The binder covers a tyrosine-rich patch of strands and loops on a TLDc domain-containing protein from Methylomonas. Tyrosines offer a partner both flat rings to lie against and hydroxyl groups for hydrogen bonds.

Target sequence: MPAQAAIIVGGSSLLTETYLSQLENQLGEGPIALTNIFTKSPGATSVDFHNAVDNKGRTFVVMQAAEDNGNTAVIGGYNPESWNSVAHTNPTQQSSFLFNLSNSQFFLQFGAYITLNQSSYGPSFGSGYDIFVDSSLNNGYSYLATYTNTSSGNSIIDGSHYNGVNVSYGAMEVFTISQVPVPGAAWLFGSAILGLLGLKRRG

The binder is a nanobody of 117 residues, which starts as: QVQLVESGGGLVQAGGSLRLSCAASGITSPLDIMAWYRQDPGKQRALVARITPFGATVYDDSVKGRFTISRDNAKNTVHLQMNSLKPEDTAVYYCNAKDLFRSADYWGQGTQVTVSS

The predicted pose of the binder on its target:
């Protein structure tokens, strides 16, 4: 039997089956389940974001983003550590990445500085800031630095600007991530338990 | 109104050092990212170094290990220590500062750095 597709608990307006497959493949941990722990509502702020997501473990952040020139994309990032309301995070392992799902692009971590965690910032990544989200959760900035091996300053949305770009944000969703056993593994596990019970009866 | 004023440029022999400084005035809220760019004749401005209010830095590969960006948040100043200068570092250097909450981007007038062989 083929592996089951990733599962979303709590729904999503941004993640299609194709986008889920891209995230699952990039993460490389086999089947995953995503649990929606934050969906931006009108008037939500960075404090609301942090109240919902701080200390919840690793996450995907997924956002609808637009530049002034009309270019749009579904973008975001993988934070392998918990969000918190303390300053910056520099993880000991380099496993964070950003993505533009609309263009099927993934941006690997090349620098150590991954997140901005202060309560006055929304979900923000990198030293450029590669993705910056302000306290309103509606505006920010993109200048790829931590998540590129160049210093060109391209935005995560269109890749062409030398000084980065201002960004406006629409829908915004945050998911925690857990592994799901492959269906064949689940059957083998169950069969082992039943086999063990049968062995007890041979006595 | 916001003004950025550069200083510290000039003529220096290869292997020497210069320290560029940039002071911001007329600001009504804290500046966020501050940076140094360079411009060669006929080319676009290119990043040399940038620094966040929290001290995180990005450098162009050609200057890593030779140049150091620093800032003083209380004085709204940014500096570029340029060591082991090479003739190819010759350019006009521009100070840049951003107010990300107002979507404002400020530039200085530029200061010439000339490195003779």
């Amino acid at each position: 039997m083929p592996a089951q597709a990733a599962i979303i608990v709590g729904g999503s307006s941004l993640l299609t089956e194709t986008y889920l497959s891209q995230l699952e493949n990039q993460l490389g941990e086999g089947p995953i389940a995503l649990t929606n722990i934050f969906t931006k509502s009108p008037g939500a702020t960075s404090v609301d974001f942090h109240n919902a997501v701080d200390n919840k473990g690793r996450t995907f952040v997924v956002m609808q983003a637009a530049e002034d020139n009309g270019n749009t994309a579904v973008i975001g990032g993988y934070n392998p550590e918990s969000w918190n309301s303390v300053a910056h995070t520099n993880p000991t392992q380099q496993s964070s990445f950003l993505f533009n799902l609309s263009n099927s692009q993934f941006f690997l971590q090349f620098g150590a500085y991954i997140t901005l965690n202060q309560s006055s910032y929304g979900p923000s990544f990198g030293s450029g800031y590669d993705i910056f989200v302000d306290s309103s959760l509606n505006n920010g900035y993109s200048y790829l630095a931590t998540y590129t091996n160049t210093s060109s300053g391209n935005s995560i949305i269109d890749g062409s600007h030398y000084n980065g770009v201002n960004v406006s944000y629409g829908a915004m969703e945050v998911f925690t991530i857990s592994q799901v056993p492959v269906p064949g593994a689940a059957w083998l596990f169950g069969s082992a338990i039943l086999g063990l019970l049968g062995l007890k009866r041979r006595g | 109104q916001v003004q950025l004023v550069e200083s510290g440029g000039g003529l220096v022999q290869a292997g020497g050092s210069l320290r560029l400084s940039c002071a911001a005035s007329g600001i009504t809220s804290p500046l966020d990212i501050m940076a140094w760019y360079r411009q060669d004749p006929g080319k676009q401005r290119a990043l040399v170094a940038r620094i966040t209010p929290f001290g995180a830095t990005v450098y162009d590969d050609s200057v890593k290990g030779r140049f150091t960006i620093s800032r003083d948040n209380a004085k709204n100043t940014v500096h570029l220590q340029m060591n082991s200068l090479k003739p190819e570092d010759t350019a006009v250097y521009y100070c840049n500062a951003k107010d990300l909450f107002r979507s404002a981007d400020y530039w200085g007038q530029g200061t010439q750095v000339t490195v003779s062989s």

All structures and binding outcomes here come from computation, with nothing measured. Residues are numbered sequentially along each chain, not by an antibody scheme. Every substitution is in the binder, and each mutant is built from the best design so far and compared with it.

## Mutant 1: L100M

Does L100M outperform the starting design at binding? No, it is predicted to underperform. In CDR3, L100 nestles against the target's Y129, F132 and Y141. Methionine leaves this aromatic cluster and only grazes the target's S120 and Y121, while binder R50 loses its hydrogen bond to target Y141. The branched leucine probably fits the rings better, and it stays.

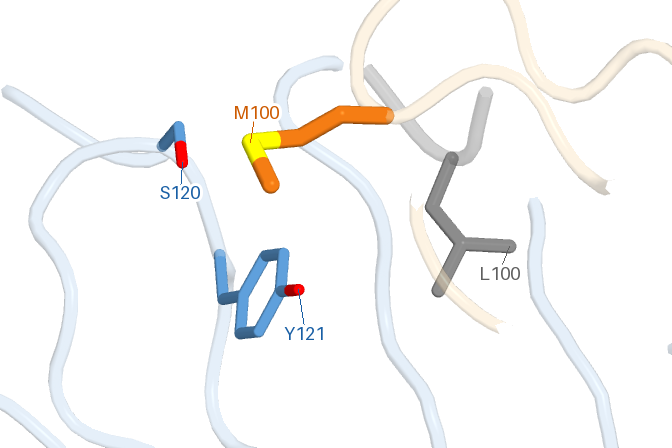
L100M near target S120 and Y121, with the old binder laid onto the new pose, the old side chain gray, the new one orange and target residues blue. The close-ups each come from a single predicted structure, whose polar contacts are dashed; the text follows the consensus of the predictions, so the two can differ.

## Mutant 2: F101W

Does F101W lose or gain affinity? Neither, according to the prediction. F101 in CDR3 rests against the target's F132 and D134, whereas tryptophan merely brushes target S135. Giving up those contacts at no clear cost suggests that they contribute little. F101 is kept.

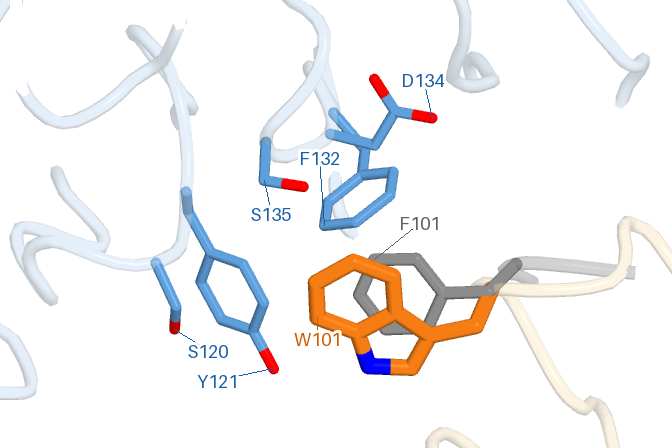
F101W with target S120, Y121, F132, D134 and S135.

## Mutant 3: F54S

What does F54S do to affinity for the target? It lowers the predicted affinity sharply. The ring of F54, in CDR2, lies against the target's H88, Q118 and Y121. With serine the binder cannot be placed reliably, so its contacts are unknown, but such a short side chain may fail to reach this surface. The substitution is dropped.

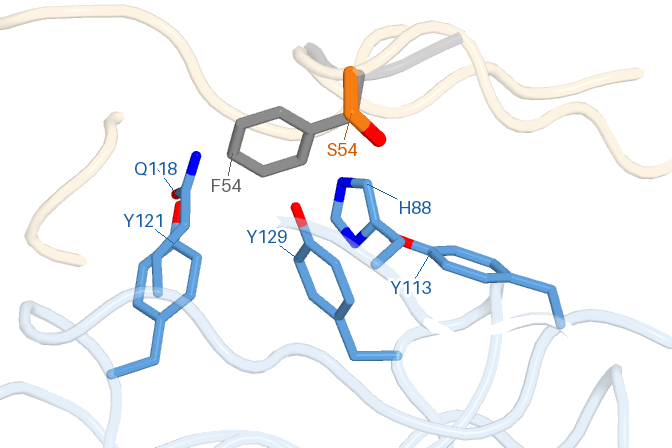
F54S laid onto the earlier design's pose, with target H88, Q118 and Y121.

## Mutant 4: S103A+D105G

Is binding worse or better with S103A+D105G? It is modelled as worse. Position 103 in CDR3 only skims target N166 as either residue, but glycine at 105 removes a hydrogen bond to target N163. That loss, or a floppier loop, could be responsible, although neither substitution is tested alone. Both are set aside.

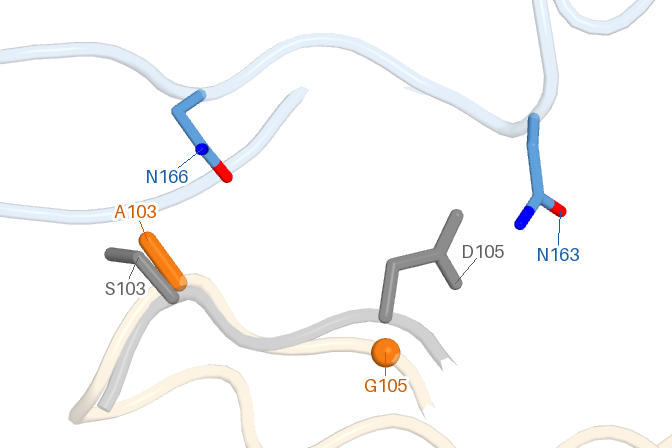
S103A+D105G with target N163 and N166.

## Mutant 5: T52L+F54L

Could T52L+F54L give the binder a tighter hold? No, a looser hold is expected. In CDR2, leucine at 52 keeps threonine's contact with target Y129 and adds target S127. Leucine at 54, however, hardly reaches the target's H88 and Q118 and loses Y121. The missing ring may outweigh the added contact, though the two effects cannot be separated. The starting design remains the best so far.

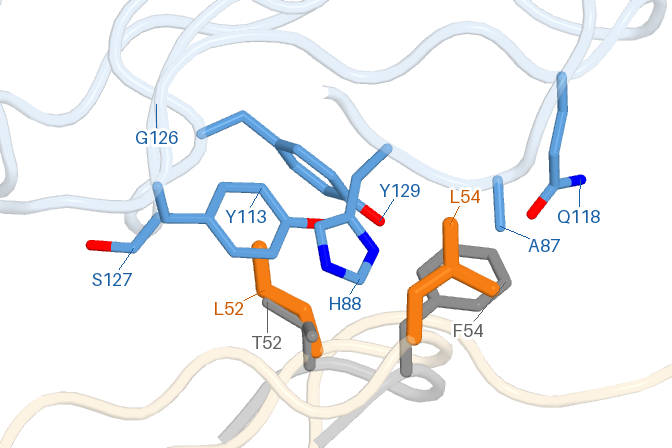
T52L+F54L with target H88, Q118, S127 and Y129.

## Mutant 6: L100Y

Does L100Y outperform the best design so far? No, its computed binding falls far behind. Leucine fits against the target's Y129, F132 and Y141, while the tyrosine mutant yields no trustworthy bound arrangement. Together with L100M, this suggests that the site favors leucine's particular size and shape. L100 stays.

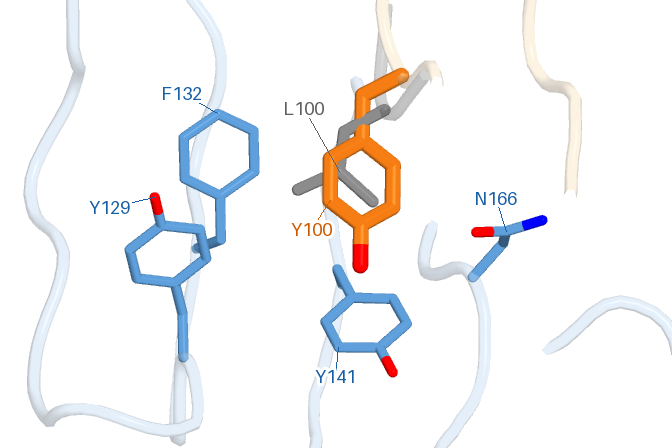
L100Y laid onto the earlier design's pose, with target Y129, F132, Y141 and N166.

## Mutant 7: F54E

Is affinity lost or gained with F54E? A gain is predicted. In place of the ring's contacts with target H88, Q118 and Y121, glutamate hydrogen-bonds to target Y121 and Y129 and lies along Y129. A carboxylate is a good acceptor for tyrosine hydroxyls, which plausibly explains the gain. Nearby, binder A56 now meets target S127, and binder D32 lets go of target Y129. F54E is carried forward.

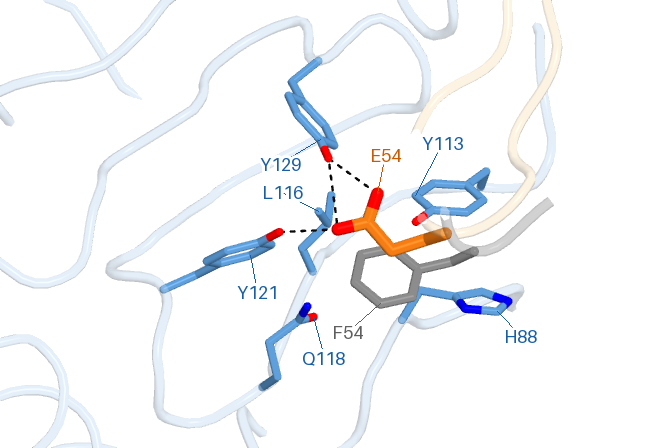
F54E with target H88, Q118, Y121 and Y129.

## Mutant 8: P53I

What does P53I do to affinity? It raises the computed affinity. Proline at this CDR2 position has only glancing contact with target Y129, and isoleucine touches target Y121 and Y129 just as lightly. The contacts do not explain the gain; replacing a rigid proline may let the loop settle more comfortably. P53I is carried forward.

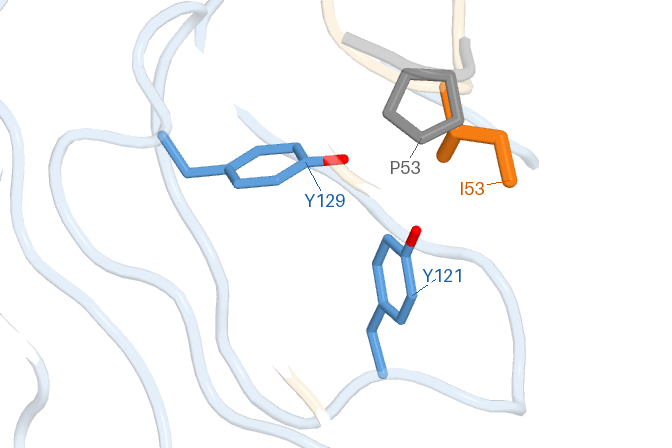
P53I with target Y121 and Y129.

## Mutant 9: R50K+N96F

Is binding worse or better with R50K+N96F? Better, by prediction. Lysine at 50 in CDR2 keeps arginine's hydrogen bond to the backbone of target G128 and its contact with target Y143. It also presses against G128, but lacks the bond to target Y141. In CDR3, F96 trades a hydrogen bond to target N163 for a faint touch, and binder K98 shifts its hydrogen bond from the backbone of target N163 to target N166. This mutant alone cannot credit either substitution, and both are carried forward.

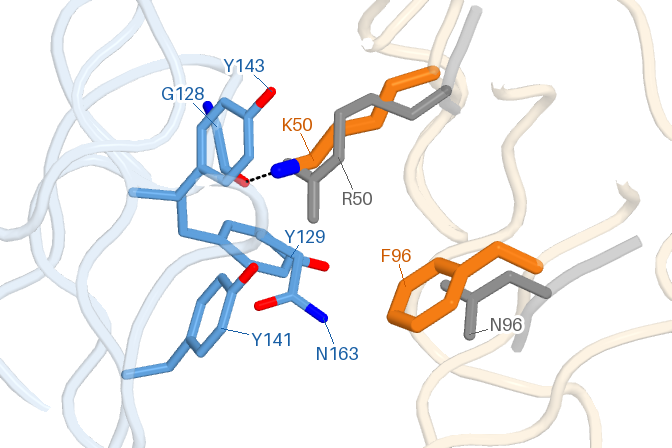
R50K+N96F with target G128, Y141, Y143 and N163.

## Mutant 10: E54F

Could E54F tighten the binder's hold? No, the modelled hold is much looser. The restored phenylalanine lies against the target's L116, Q118 and Y121, but gives up glutamate's hydrogen bonds to target Y121 and Y129 and its packing against Y129. Nonpolar contact apparently cannot replace these. E54 stays.

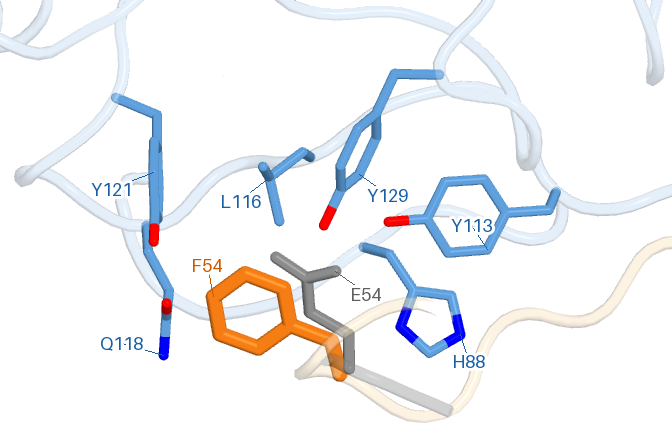
E54F with target L116, Q118, Y121 and Y129.

## Mutant 11: K50R

Does K50R outperform the best design so far? No, it is expected to bind less well. Arginine keeps the bond to the backbone of target G128 and regains one to target Y141, yet loses lysine's close packing against G128. This reversal isolates position 50 and favors lysine, perhaps because its slimmer tip fits better. An added hydrogen bond is no guarantee of improvement, and K50 is kept.

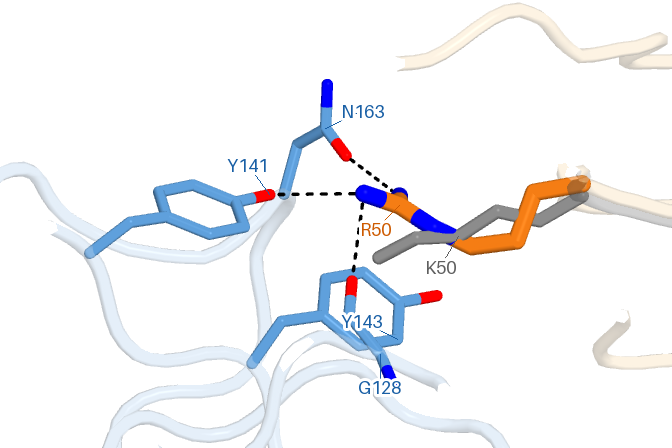
K50R with target G128, Y141 and Y143.

## Mutant 12: E54Y+A56I

Does E54Y+A56I lose or gain affinity? It is predicted to lose a great deal. Tyrosine at 54 hydrogen-bonds to the target's Q118 and Y121 but, unlike glutamate, does not engage target Y129. Isoleucine at 56 meets target Y113 and S127, as alanine does. Losing Y129 would fit the E54F result, though bulk at 56 may also hurt. Neither substitution is kept.

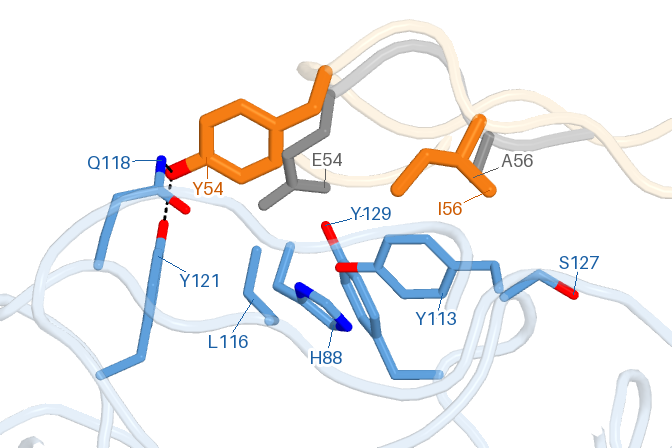
E54Y+A56I with target Y113, Q118, Y121, S127 and Y129.

## Mutant 13: E54M

What does E54M do to affinity? It lowers the modelled affinity greatly. Methionine contacts only target Q118, abandoning glutamate's interactions with target L116, Y121 and Y129, and binder K50 no longer presses against target G128. Since methionine has similar reach, the carboxylate seems to be what matters. E54 remains.

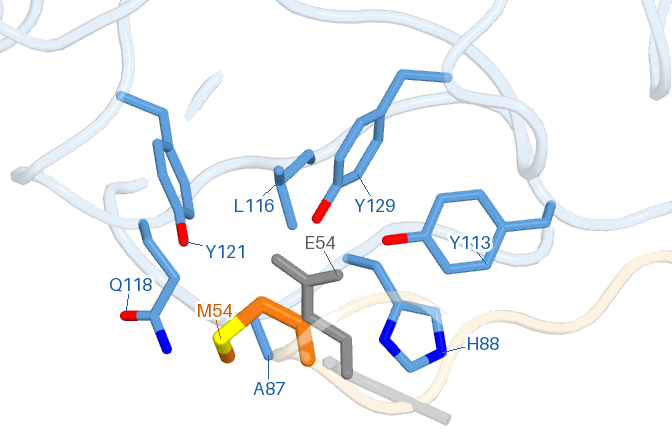
E54M with target L116, Q118, Y121 and Y129.

## Mutant 14: F96L

Is binding worse or better with F96L? It is computed to be better. Both side chains only graze target N163, so direct contact does not account for the change. Elsewhere, the binder's framework residue Y37 gains a hydrogen bond to the backbone of target Y162, while binder K98 loses its bond to target N166. A smaller residue may give its neighbors room to adjust. F96L is carried forward.

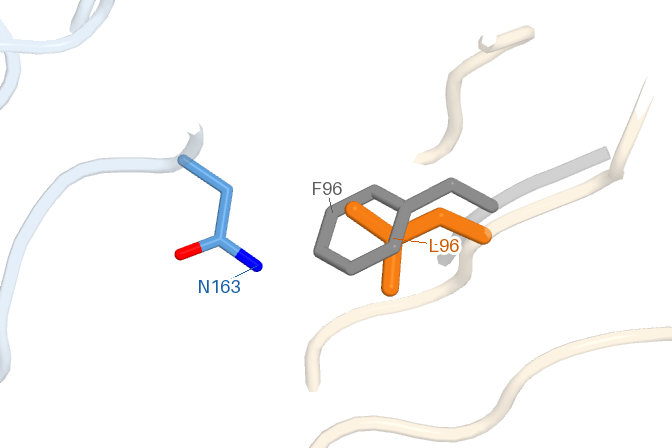
F96L with target N163.

## Mutant 15: A56T

Could A56T give a tighter hold? No, a far looser one is predicted. Threonine retains alanine's contacts with target Y113 and S127 and even adds a hydrogen bond to the S127 backbone. However, binder V58 loses touch with target S127 and A145. The branched side chain may prop this part of CDR2 away from the surface. A56 stays.

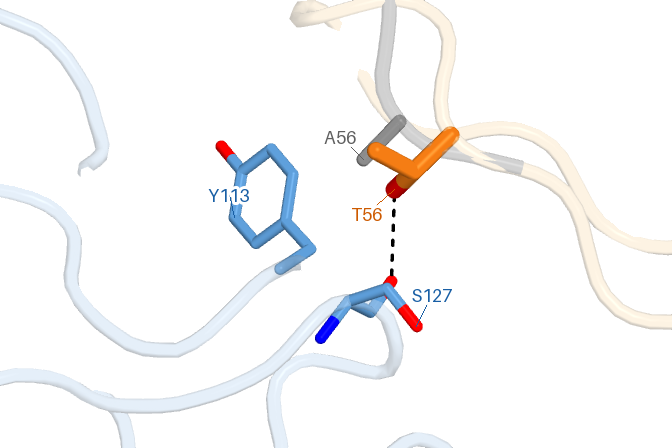
A56T with target Y113 and S127.

## Mutant 16: L96N

Does L96N outperform the best design so far? No, their predicted binding is alike. Asparagine, like leucine, scarcely meets target N163. Binder Y37 moves its hydrogen bond from the backbone of target Y162 to target N163, and binder K98 gains one to the N163 backbone. Position 96 seems to accept a medium-sized residue whether polar or not, which also suggests that lysine drives the gain from R50K+N96F. L96 is kept.

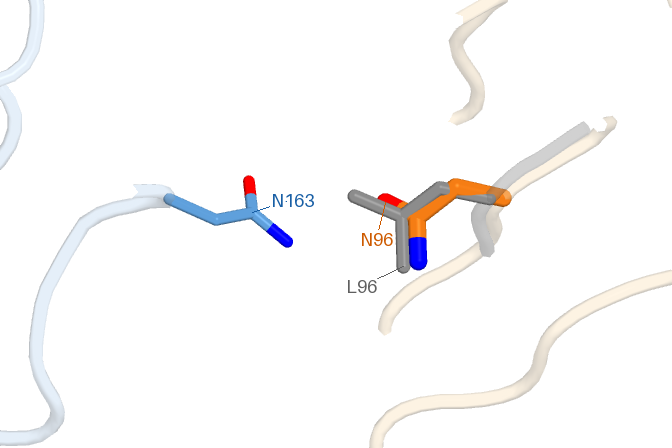
L96N with target N163.

## Mutant 17: K50P

Is affinity lost or gained with K50P? A large loss is expected. In the best design so far, K50 hydrogen-bonds to the target's G128 backbone and Y141, and lies against its G128 and Y143. The proline mutant has no dependable placement on the target. Proline cannot donate these bonds and may also distort the binder's backbone. K50 stays.

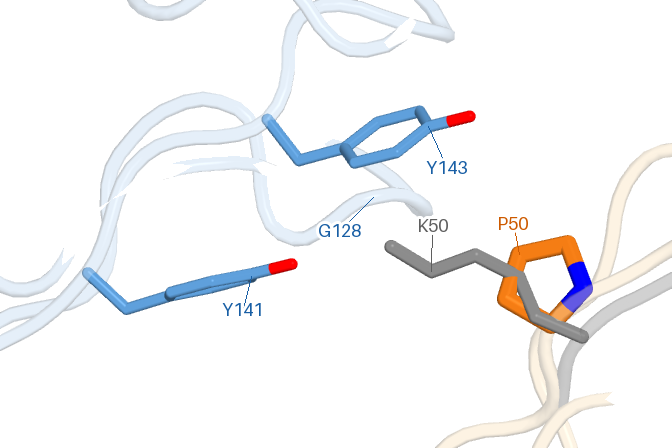
K50P laid onto the earlier design's pose, with target G128, Y141 and Y143.

## Mutant 18: I33M

What does I33M do to affinity? It lowers the predicted affinity steeply. I33 in CDR1 sits against the target's Y129 and Y141. With methionine no convincing complex emerges, so the cause is uncertain, but as at position 100 a longer, flexible chain may fit these rings poorly. I33 is kept.

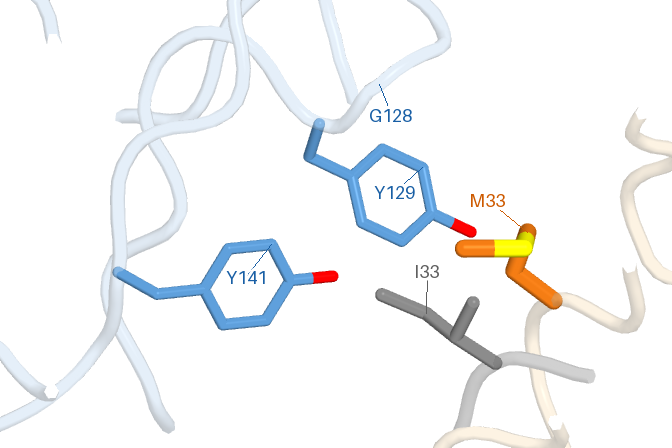
I33M with target G128, Y129 and Y141.

## What the target wants

The best design overall carries R50K+P53I+F54E+N96L relative to the start and is predicted to bind far better, with a confidently modelled interface.

Final sequence: QVQLVESGGGLVQAGGSLRLSCAASGITSPLDIMAWYRQDPGKQRALVAKITIEGATVYDDSVKGRFTISRDNAKNTVHLQMNSLKPEDTAVYYCLAKDLFRSADYWGQGTQVTVSS

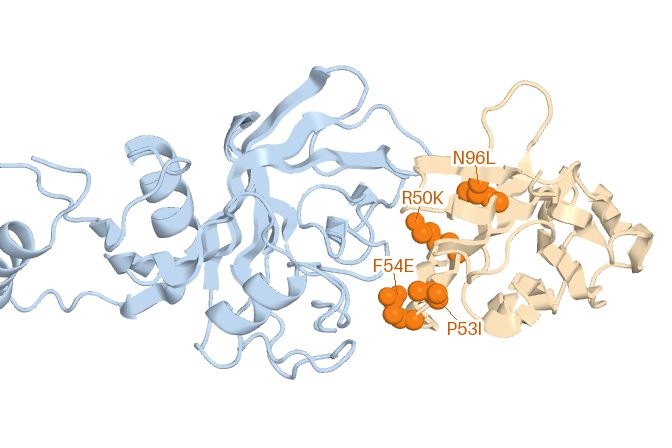
The whole final complex, with the target pale blue, the binder pale orange and side chains that differ from the start as orange spheres.

At the target's aromatic cluster of Y129, F132 and Y141, the predictions favor branched, nonpolar binder residues: isoleucine at 33 and leucine at 100. In CDR2 they favor glutamate at 54, which in the final design hydrogen-bonds to target Q118, Y121 and Y129, and lysine over arginine at 50, reaching target G128, Y141 and Y143. They also prefer a small alanine at 56 against target Y113 and S127, and isoleucine over proline at 53, despite its light contact.

The target's Y162 and N163 are met by the binder's framework residues Y37, Q44 and W107, which are untested, and by D105, whose hydrogen bond seems worth preserving. There is more freedom at binder position 96, where leucine and asparagine fare alike, and at 101, where phenylalanine and tryptophan do.

The predictions argue against methionine at 33 or 100, tyrosine at 100, proline at 50, extra bulk at 56, phenylalanine at 96, and every tested alternative to glutamate at 54. Overall they favor a close fit to the target's tyrosine rings and well-placed partners for their hydroxyls, without disturbing neighboring contacts.